The surface this binder covers is a mostly helical face of a bacterial DUF721 domain-containing protein, where leucines and other nonpolar side chains lie among lysines, acidic residues and tyrosines. The binder is a 68-residue minibinder with three helices.

Target sequence: MKLNQQLNLKEVLLAALKSKLNSSDYCALLLYEKWESICGKEISEKTKPKSLYKNVLTVSVENPVLIFELGFIKNEFITKINEFFSSEINGLHLDKTIKIKNIRFVNK

Starting binder: DFSLLLFYSPEEAYEIFSRRIDRSIARMKRELRAAGASPEEIAREVRKGLLRLGARMLDAVEEIEEAQ

Modelled complex:
């Protein structure tokens, strides 16, 4: 593969990872990388995306009280994540459109 | 340690990352086979291991670039 000469080291690593992963797993890593920008500082300090399988995103959460609270805003969260996936701002155009249908919150 | 990659061309860095990932995949497969894992279990565990590896590599590169 021929890379753009101006790519930084992170962009080169992302290109290498894209070549080894299926679309869902690559999208999970993009979410990991951009998590704070998607969900904001407060949520990102207490949560972490873990995996994306069959359009269900698994997110680890620090404690059970937060799991309950996040349940009330789940649909807004899904919307933000799907808007991120559809955006070309992330610098990498996906071969297929990935959309999540649901989020599963787990305690650590 | 990826700090020396800052001095390589993008194409060279890509190849080094790719080889590191391929070696990690091969190692995971060998270890799982030695443990008696089925082909289905191997595919599942390698996929999970690769996600963890990718996250660690991204963190390491981020630290290097932030130190610049």
């Amino acid at each position: 593969m021929k890379l753009n000469q101006q790519l930084n080291l992170k962009e080169v690593l992302l290109a290498a990872l894209k070549s080894k992963l299926n679309s869902s797993d690559y999208c999970a890593l993009l979410l990991y990388e951009k998590w704070e920008s998607i969900c904001g500082k407060e949520i990102s300090e207490k949560t972490k995306p873990k995996s994306l399988y069959k359009n269900v995103l698994t997110v680890s959460v620090e404690n059970p009280v937060l799991i309950f609270e996040l349940g009330f805003i789940k649909n807004e969260f899904i919307t933000k994540i799907n808007e991120f996936f559809s955006s070309e701002i992330n610098g990498l155009h996906l071969d297929k459109t990935i959309k999540i249908k649901n989020i599963r919150f787990v305690n650590k | 340690d990826f700090s020396l990659l800052l001095f390589y061309s993008p194409e060279e860095a890509y190849e080094i990352f790719s080889r590191r990932i391929d070696r990690s995949i091969a190692r995971m497969k060998r270890e799982l086979r030695a443990a008696g894992a089925s082909p289905e279990e191997i595919a599942r565990e390698v996929r999970k291991g690769l996600l963890r590896l990718g996250a660690r590599m991204l963190d390491a590169v981020e630290e290097i670039e932030e130190a610049q």

All structures and binding outcomes here are computer predictions, not measurements. Each variant is built on and compared with the template, meaning the best design so far, and substitutions always refer to the binder.

The first variant is p.Gly54Ala, in helix 3, where the glycine only grazes the target's Leu17 and Leu29. It is predicted to weaken binding. The alanine rests against both leucines, which sounds useful, but the helix may sit so close to the target that even a methyl group crowds the fit. The starting design remains the template.

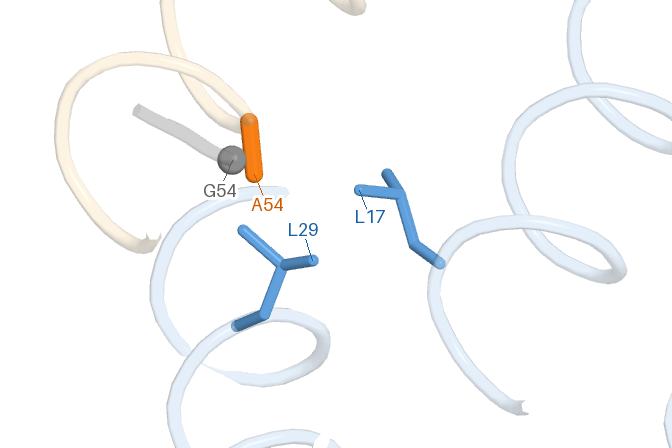
The p.Gly54Ala substitution beside target Leu17 and Leu29, with the old residue in gray, the new one in orange and target residues in blue. The close-ups each come from a single predicted structure, whose polar contacts are dashed; the discussion ignores those that don't recur across predictions.

Also in helix 3, p.Arg47Lys replaces an arginine that forms a salt bridge with the target's Asp25. The prediction is weaker binding, so the arginine stays. Lysine still touches Asp25, but the salt bridge is gone. Keeping the charge is apparently not enough: arginine's longer reach and broad guanidinium group probably suit this carboxylate better.

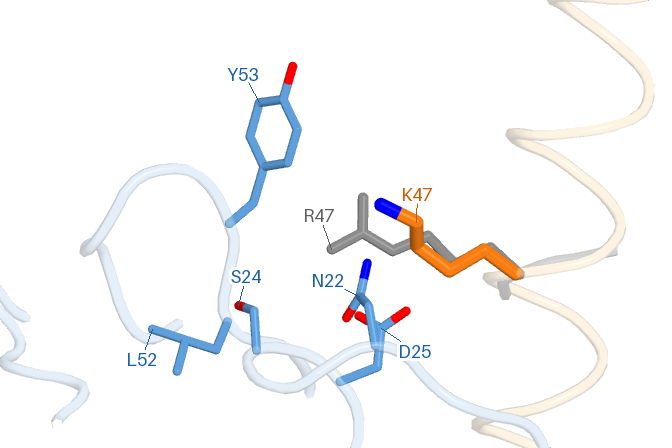
The p.Arg47Lys site, with target Asp25 and nearby Asn22, Ser24, Leu52 and Tyr53.

Next, p.Pro10Met comes together with p.Glu40Gly. The proline, in helix 2, just brushes the target's Val12, while the glutamate, in helix 3, has no consistent contact. The pair is predicted to strengthen binding and becomes the template. Met10 now packs against Val12, and Gly40 stays out of the interface. Better hydrophobic coverage of the valine is a plausible explanation, although neither substitution is tested alone.

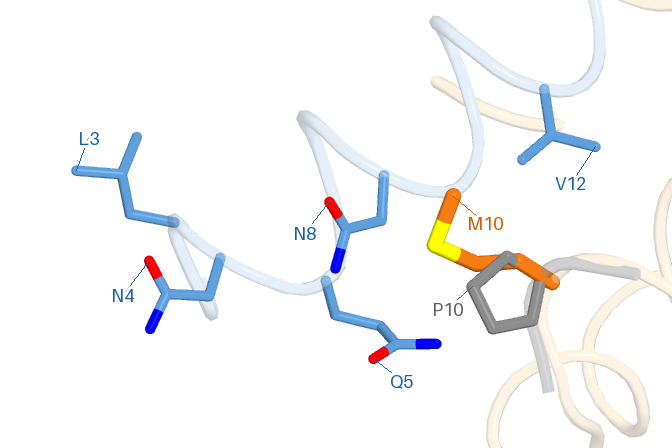
The p.Pro10Met substitution near target Gln5, Asn8 and Val12.

On this new template, p.Gly54Ala is tried again, with the glycine still at the fringe of the target's Leu17 and Leu29. Binding is predicted to weaken sharply, and the variant is dropped. Alanine meets both leucines and binder Leu58 reaches Leu29, but binder Leu51 loses Leu29 and binder Glu62 loses its salt bridge to target Lys10. This suggests that the methyl group disturbs how helix 3 is seated.

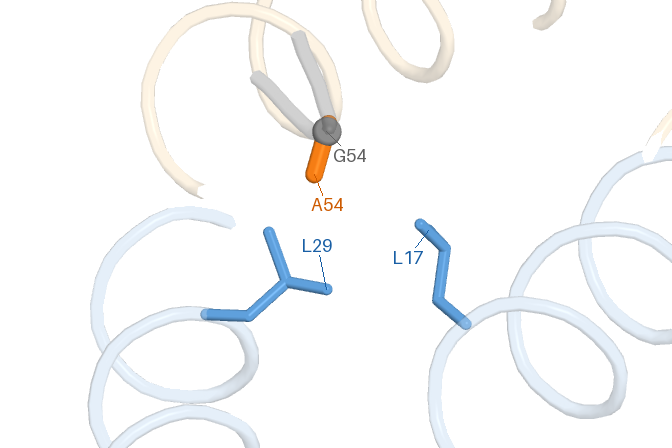
The p.Gly54Ala substitution with target Leu17 and Leu29.

With p.Asp59Met, the residue replaced is a helix 3 aspartate that lies against the target's Tyr32 and hydrogen-bonds to it. This is predicted to weaken binding greatly and is not kept. Methionine finds no stable partner on the target. It is a poor acceptor for a tyrosine hydroxyl, so the lost polar interaction is the likely cost, one that a new contact between binder Leu58 and target Leu29 does not offset.

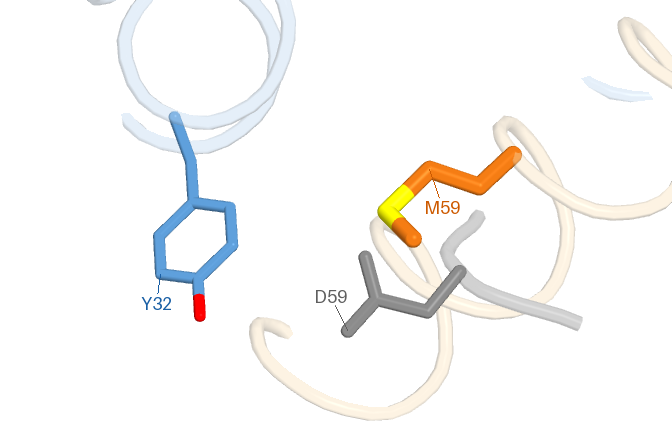
The p.Asp59Met substitution next to target Tyr32.

Another variant combines p.Phe17Trp in helix 2 with p.Glu66Lys in helix 3. The phenylalanine sits on the target's Val12 and Leu13, and the glutamate has no lasting contact. Predicted binding is about the same, so the template stands. Tryptophan keeps those partners and adds target Leu9, binder Glu62 leans on target Lys10, and Lys66 remains unengaged. There seems to be room for a larger ring, with no evident reward.

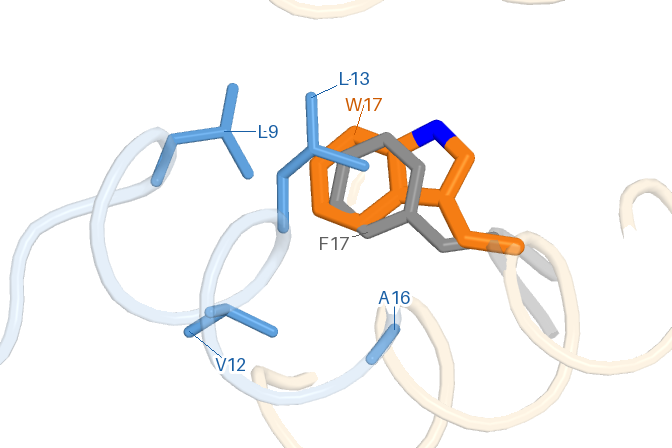
The p.Phe17Trp substitution among target Leu9, Val12, Leu13 and Ala16.

Toward the end of helix 3, p.Glu62Asp is paired with p.Glu65Ala. Glu62 forms a salt bridge with target Lys10 while lying near the like-charged target Glu33, and Glu65 skims target Gln6 and Lys10. The pair leaves predicted binding essentially unchanged and is not carried forward. Asp62 preserves both the attraction and the possible repulsion, which may explain the tie. Ala65 touches Gln6 and makes a backbone hydrogen bond to it, and binder Arg47 bonds to the backbone of target Leu52, without net benefit.

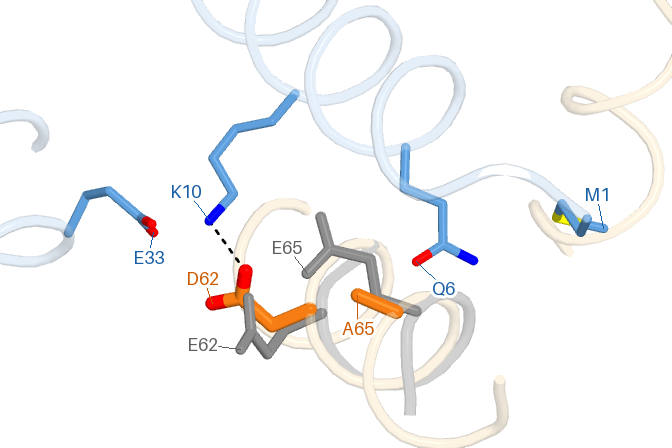
The p.Glu62Asp and p.Glu65Ala substitutions with target Gln6, Lys10 and Glu33.

In helix 2, p.Ser18Lys replaces a serine that hydrogen-bonds to the target's Lys20. Little change in binding is predicted, and the serine is retained. The new lysine lies along target Ala16 and Lys20, and binder Met10 picks up target Asn8, but binder Tyr14 loses its hydrogen bond to target Ser19. Added packing may roughly balance the lost polar contacts.

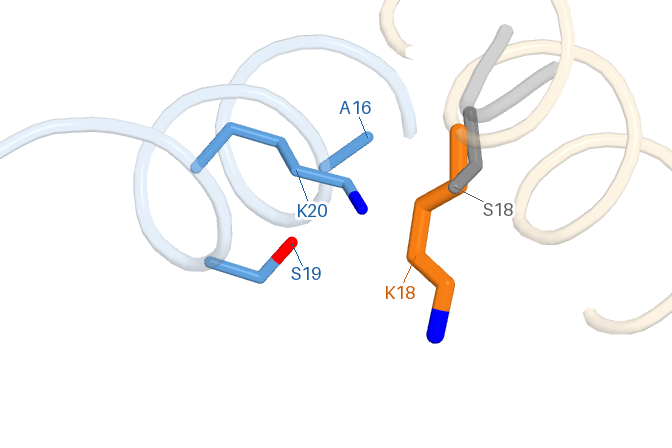
The p.Ser18Lys substitution facing target Ala16, Ser19 and Lys20.

The next pair is p.Ile21Ser and p.Glu65Asp. Ile21, in helix 2, nestles against target Ala16, Leu17 and Lys20, whereas Glu65 has only glancing contact with target Gln6 and Lys10. Together they are predicted to weaken binding and are discarded. Ser21 keeps only Lys20, and Asp65 has no steady partner. Other binder residues rearrange: Phe17, for example, leaves target Val12 for Ala16 and Leu17, and Tyr14 loses its bond to target Ser19. The missing hydrophobic bulk of isoleucine is the likelier cause, though the two effects are not separated.

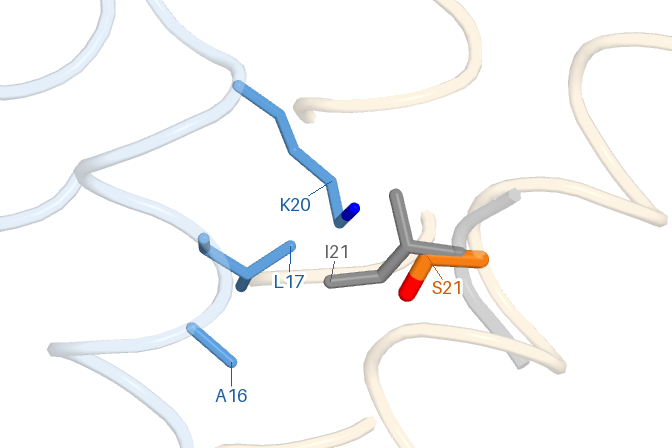
The p.Ile21Ser substitution against target Ala16, Leu17 and Lys20.

Then come p.Ala13Asp in helix 2 and p.Leu50Met in helix 3. The alanine lightly touches target Leu9 and Val12, and the leucine rests on target Leu21. Predicted binding holds about level, and the template is unchanged. Asp13 contacts Leu9 while binder Leu5 loses it, and Met50 keeps Leu21. One contact is traded and the other conserved, which could account for the flat result.

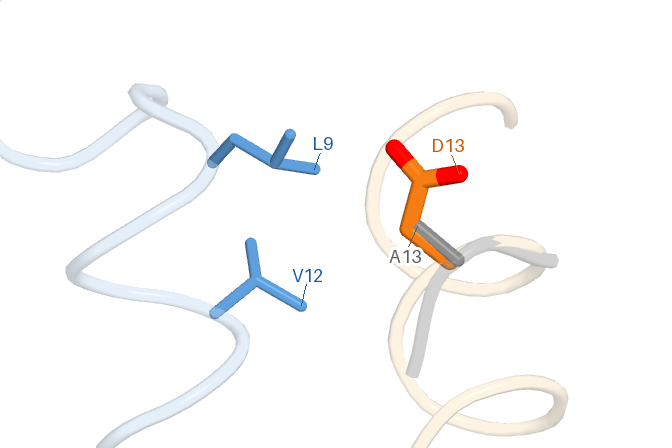
The p.Ala13Asp substitution near target Leu9 and Val12.

The binder's Met57, in helix 3, packs against target Leu13, and p.Met57Tyr puts an aromatic ring there. The effect on predicted binding is negligible, so methionine stays. Tyrosine covers the same leucine, and binder Leu58 gains target Leu29. Either side chain seems to supply enough nonpolar surface.

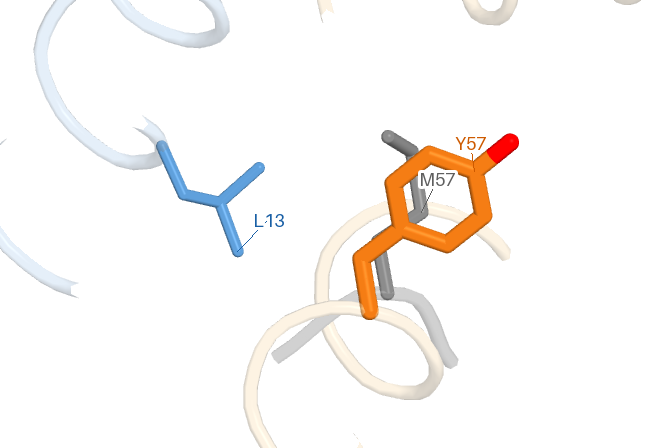
The p.Met57Tyr substitution beside target Leu13.

Back at position 47, p.Arg47Ala replaces the arginine that both lies against target Asp25 and pairs with its charge. This is predicted to weaken binding by a large margin and is rejected. Alanine hardly reaches Asp25, and binder Leu51 loses that residue too. Taken with the lysine variant, this suggests that both the salt bridge and the packing of a long side chain contribute.

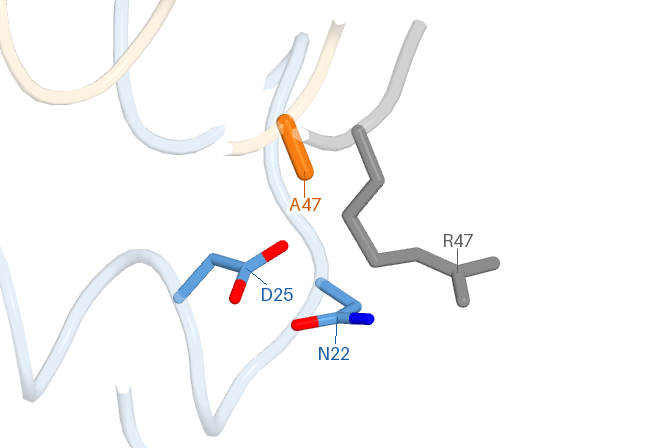
The p.Arg47Ala substitution with target Asn22 and Asp25.

Now p.Leu50Met is tested alone, at the leucine that contacts target Leu21. Binding is predicted to stay much as it is, and the template keeps leucine. Methionine holds the same contact, while binder Leu58 adds target Leu29. A flexible hydrophobic residue of similar size appears to be an even exchange.

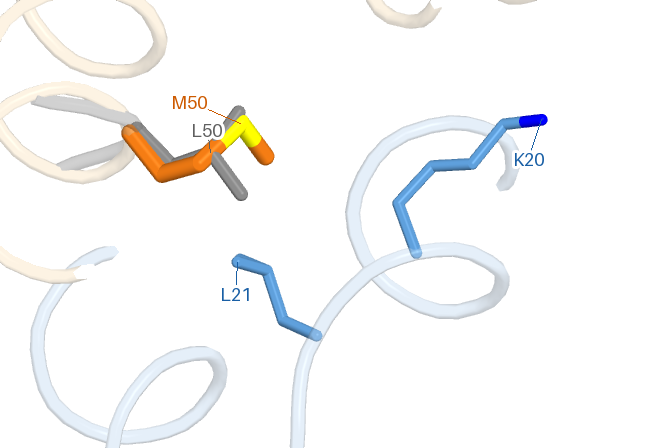
The p.Leu50Met substitution by target Lys20 and Leu21.

In p.Leu58Gln, the original helix 3 leucine sits against the target's Leu13, Leu14 and Leu17. Much weaker binding is predicted, so the variant is set aside. Glutamine retains only Leu13, and binder Asp59 stops packing against target Tyr32, although binder Leu51 gains target Ala28. A polar amide probably fits badly in this leucine cluster, where it would give up water with little chance of replacement hydrogen bonds.

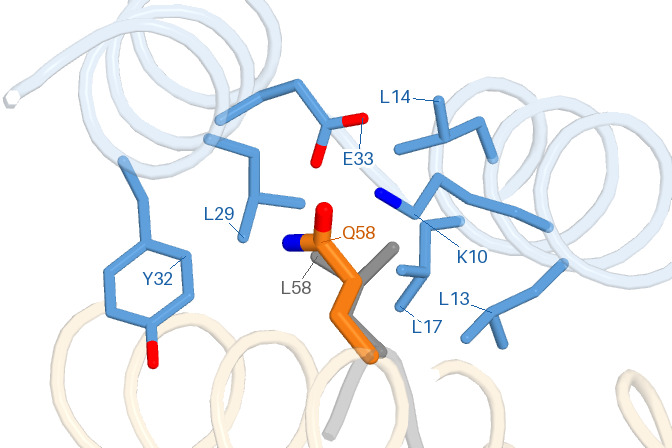
The p.Leu58Gln substitution amid target residues including Leu13, Leu14, Leu17 and Leu29.

With p.Leu50Phe, an aromatic residue takes the place of the leucine on target Leu21. It is predicted to weaken binding and is not adopted. The ring touches target Lys20 as well as Leu21, and binder Arg47 gains a hydrogen bond to the backbone of target Leu52, so the contacts do not explain the loss. Since methionine is tolerated, the ring may be too bulky or rigid.

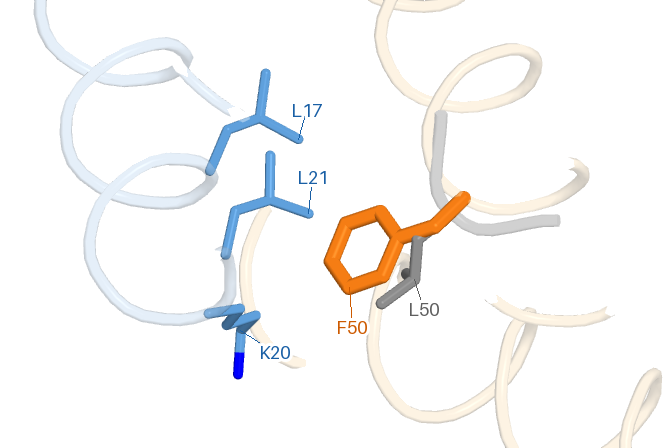
The p.Leu50Phe substitution with target Leu17, Lys20 and Leu21.

Two helix 3 substitutions follow, p.Ala55Leu and p.Glu66Asp. The alanine touches target Tyr32, and the glutamate makes no regular contact. Predicted binding weakens, and neither is kept. Leu55 reaches target Leu29 as well as Tyr32, while binder Leu50 and Glu62 add packing with target Lys20 and Lys10, respectively. Those gains offer no clear reason for the decline. The branched leucine might fit awkwardly, but an effect of Asp66 cannot be excluded.

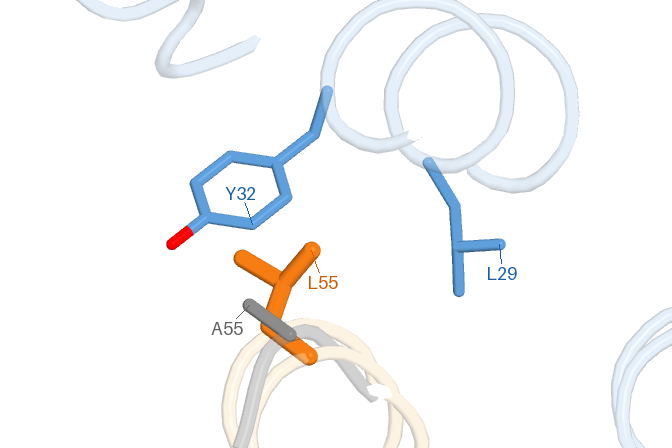
The p.Ala55Leu substitution near target Leu29 and Tyr32.

The same alanine on target Tyr32 is replaced in p.Ala55Met. This is predicted to strengthen binding, and the variant becomes the template. Methionine stays on Tyr32, while binder Leu50, Leu51 and Leu58 gain target Lys20, Ala28 and Leu29, respectively. Its unbranched chain may adapt to the tyrosine ring more easily than leucine does, letting the neighboring residues settle in.

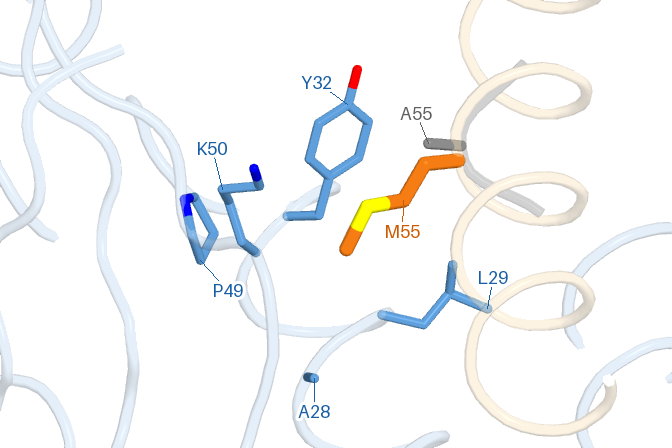
The p.Ala55Met substitution with target Ala28, Leu29, Tyr32, Pro49 and Lys50.

In helix 2, p.Phe17Leu exchanges the ring that covers target Val12 and Leu13 for an aliphatic side chain. No appreciable change in binding is predicted, and phenylalanine remains. Leucine keeps both partners. Together with the tryptophan variant, this suggests that hydrophobic contact is sufficient here and aromaticity is optional.

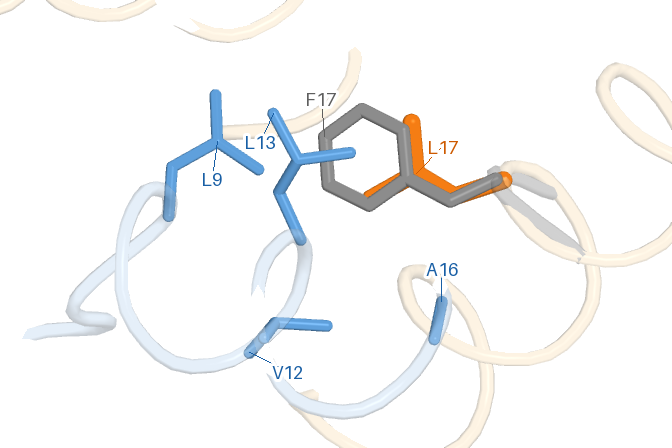
The p.Phe17Leu substitution among target Leu9, Val12, Leu13 and Ala16.

In helix 3, p.Asp59Ser is combined with p.Glu62Leu. Asp59 touches and hydrogen-bonds to target Tyr32, and Glu62 forms the salt bridge to target Lys10. Predicted binding is roughly equal to that of the template, which is retained. Serine preserves the hydrogen bond, unlike the earlier methionine, supporting the idea that this bond is what matters at position 59. Leu62 and binder Glu65 pack against Lys10, perhaps making up for the salt bridge, while binder Leu51 loses target Leu29.

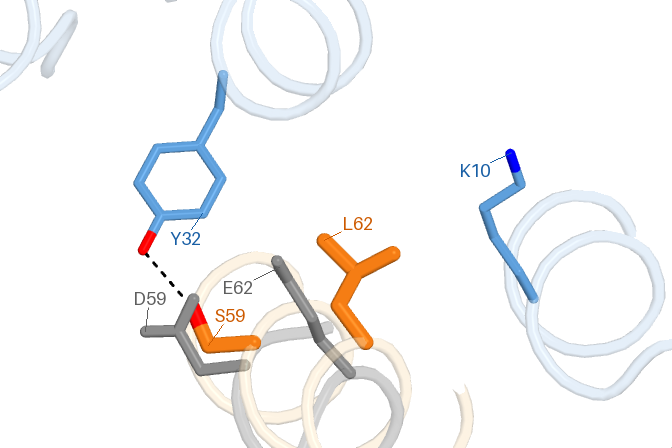
The p.Asp59Ser and p.Glu62Leu substitutions with target Tyr32 and Lys10.

The best design overall carries p.Pro10Met, p.Glu40Gly and p.Ala55Met. It is predicted to bind more strongly than the starting binder, and its interface is modelled with confidence.

Final sequence: DFSLLLFYSMEEAYEIFSRRIDRSIARMKRELRAAGASPGEIAREVRKGLLRLGMRMLDAVEEIEEAQ

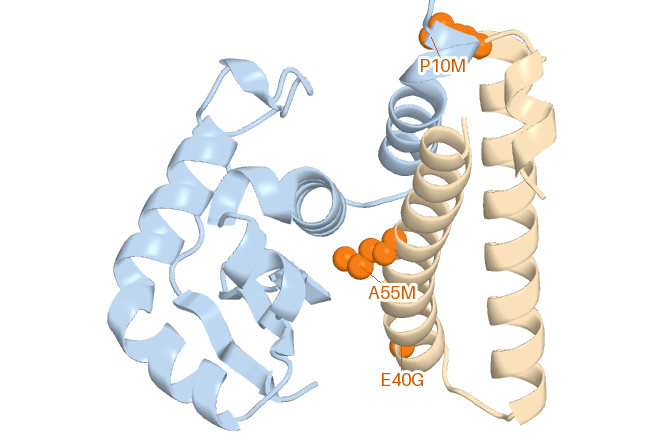
The final complex, with the target in pale blue, the binder in pale orange and side chains that differ from the start as orange spheres.

For this target, the predictions favor a closely fitting hydrophobic center with specific polar contacts around it. On binder helix 3, that means leucine at 58 in the target's leucine cluster, glycine at 54, methionine at 55 against target Tyr32, a small hydrogen-bonding residue at 59 for the same tyrosine, and arginine at 47 for target Asp25. On helix 2, they favor isoleucine at 21 and methionine at 10, though the evidence for both comes from paired substitutions.

Binder positions 17 and 57 accept other large, mostly nonpolar residues, position 50 takes leucine or methionine, and positions 18 and 62 appear fairly permissive. The changes to avoid, as modelled, are adding a side chain at 54, putting phenylalanine at 50, making 58 or probably 21 polar, and giving up the salt bridge at 47 or the hydrogen bond at 59.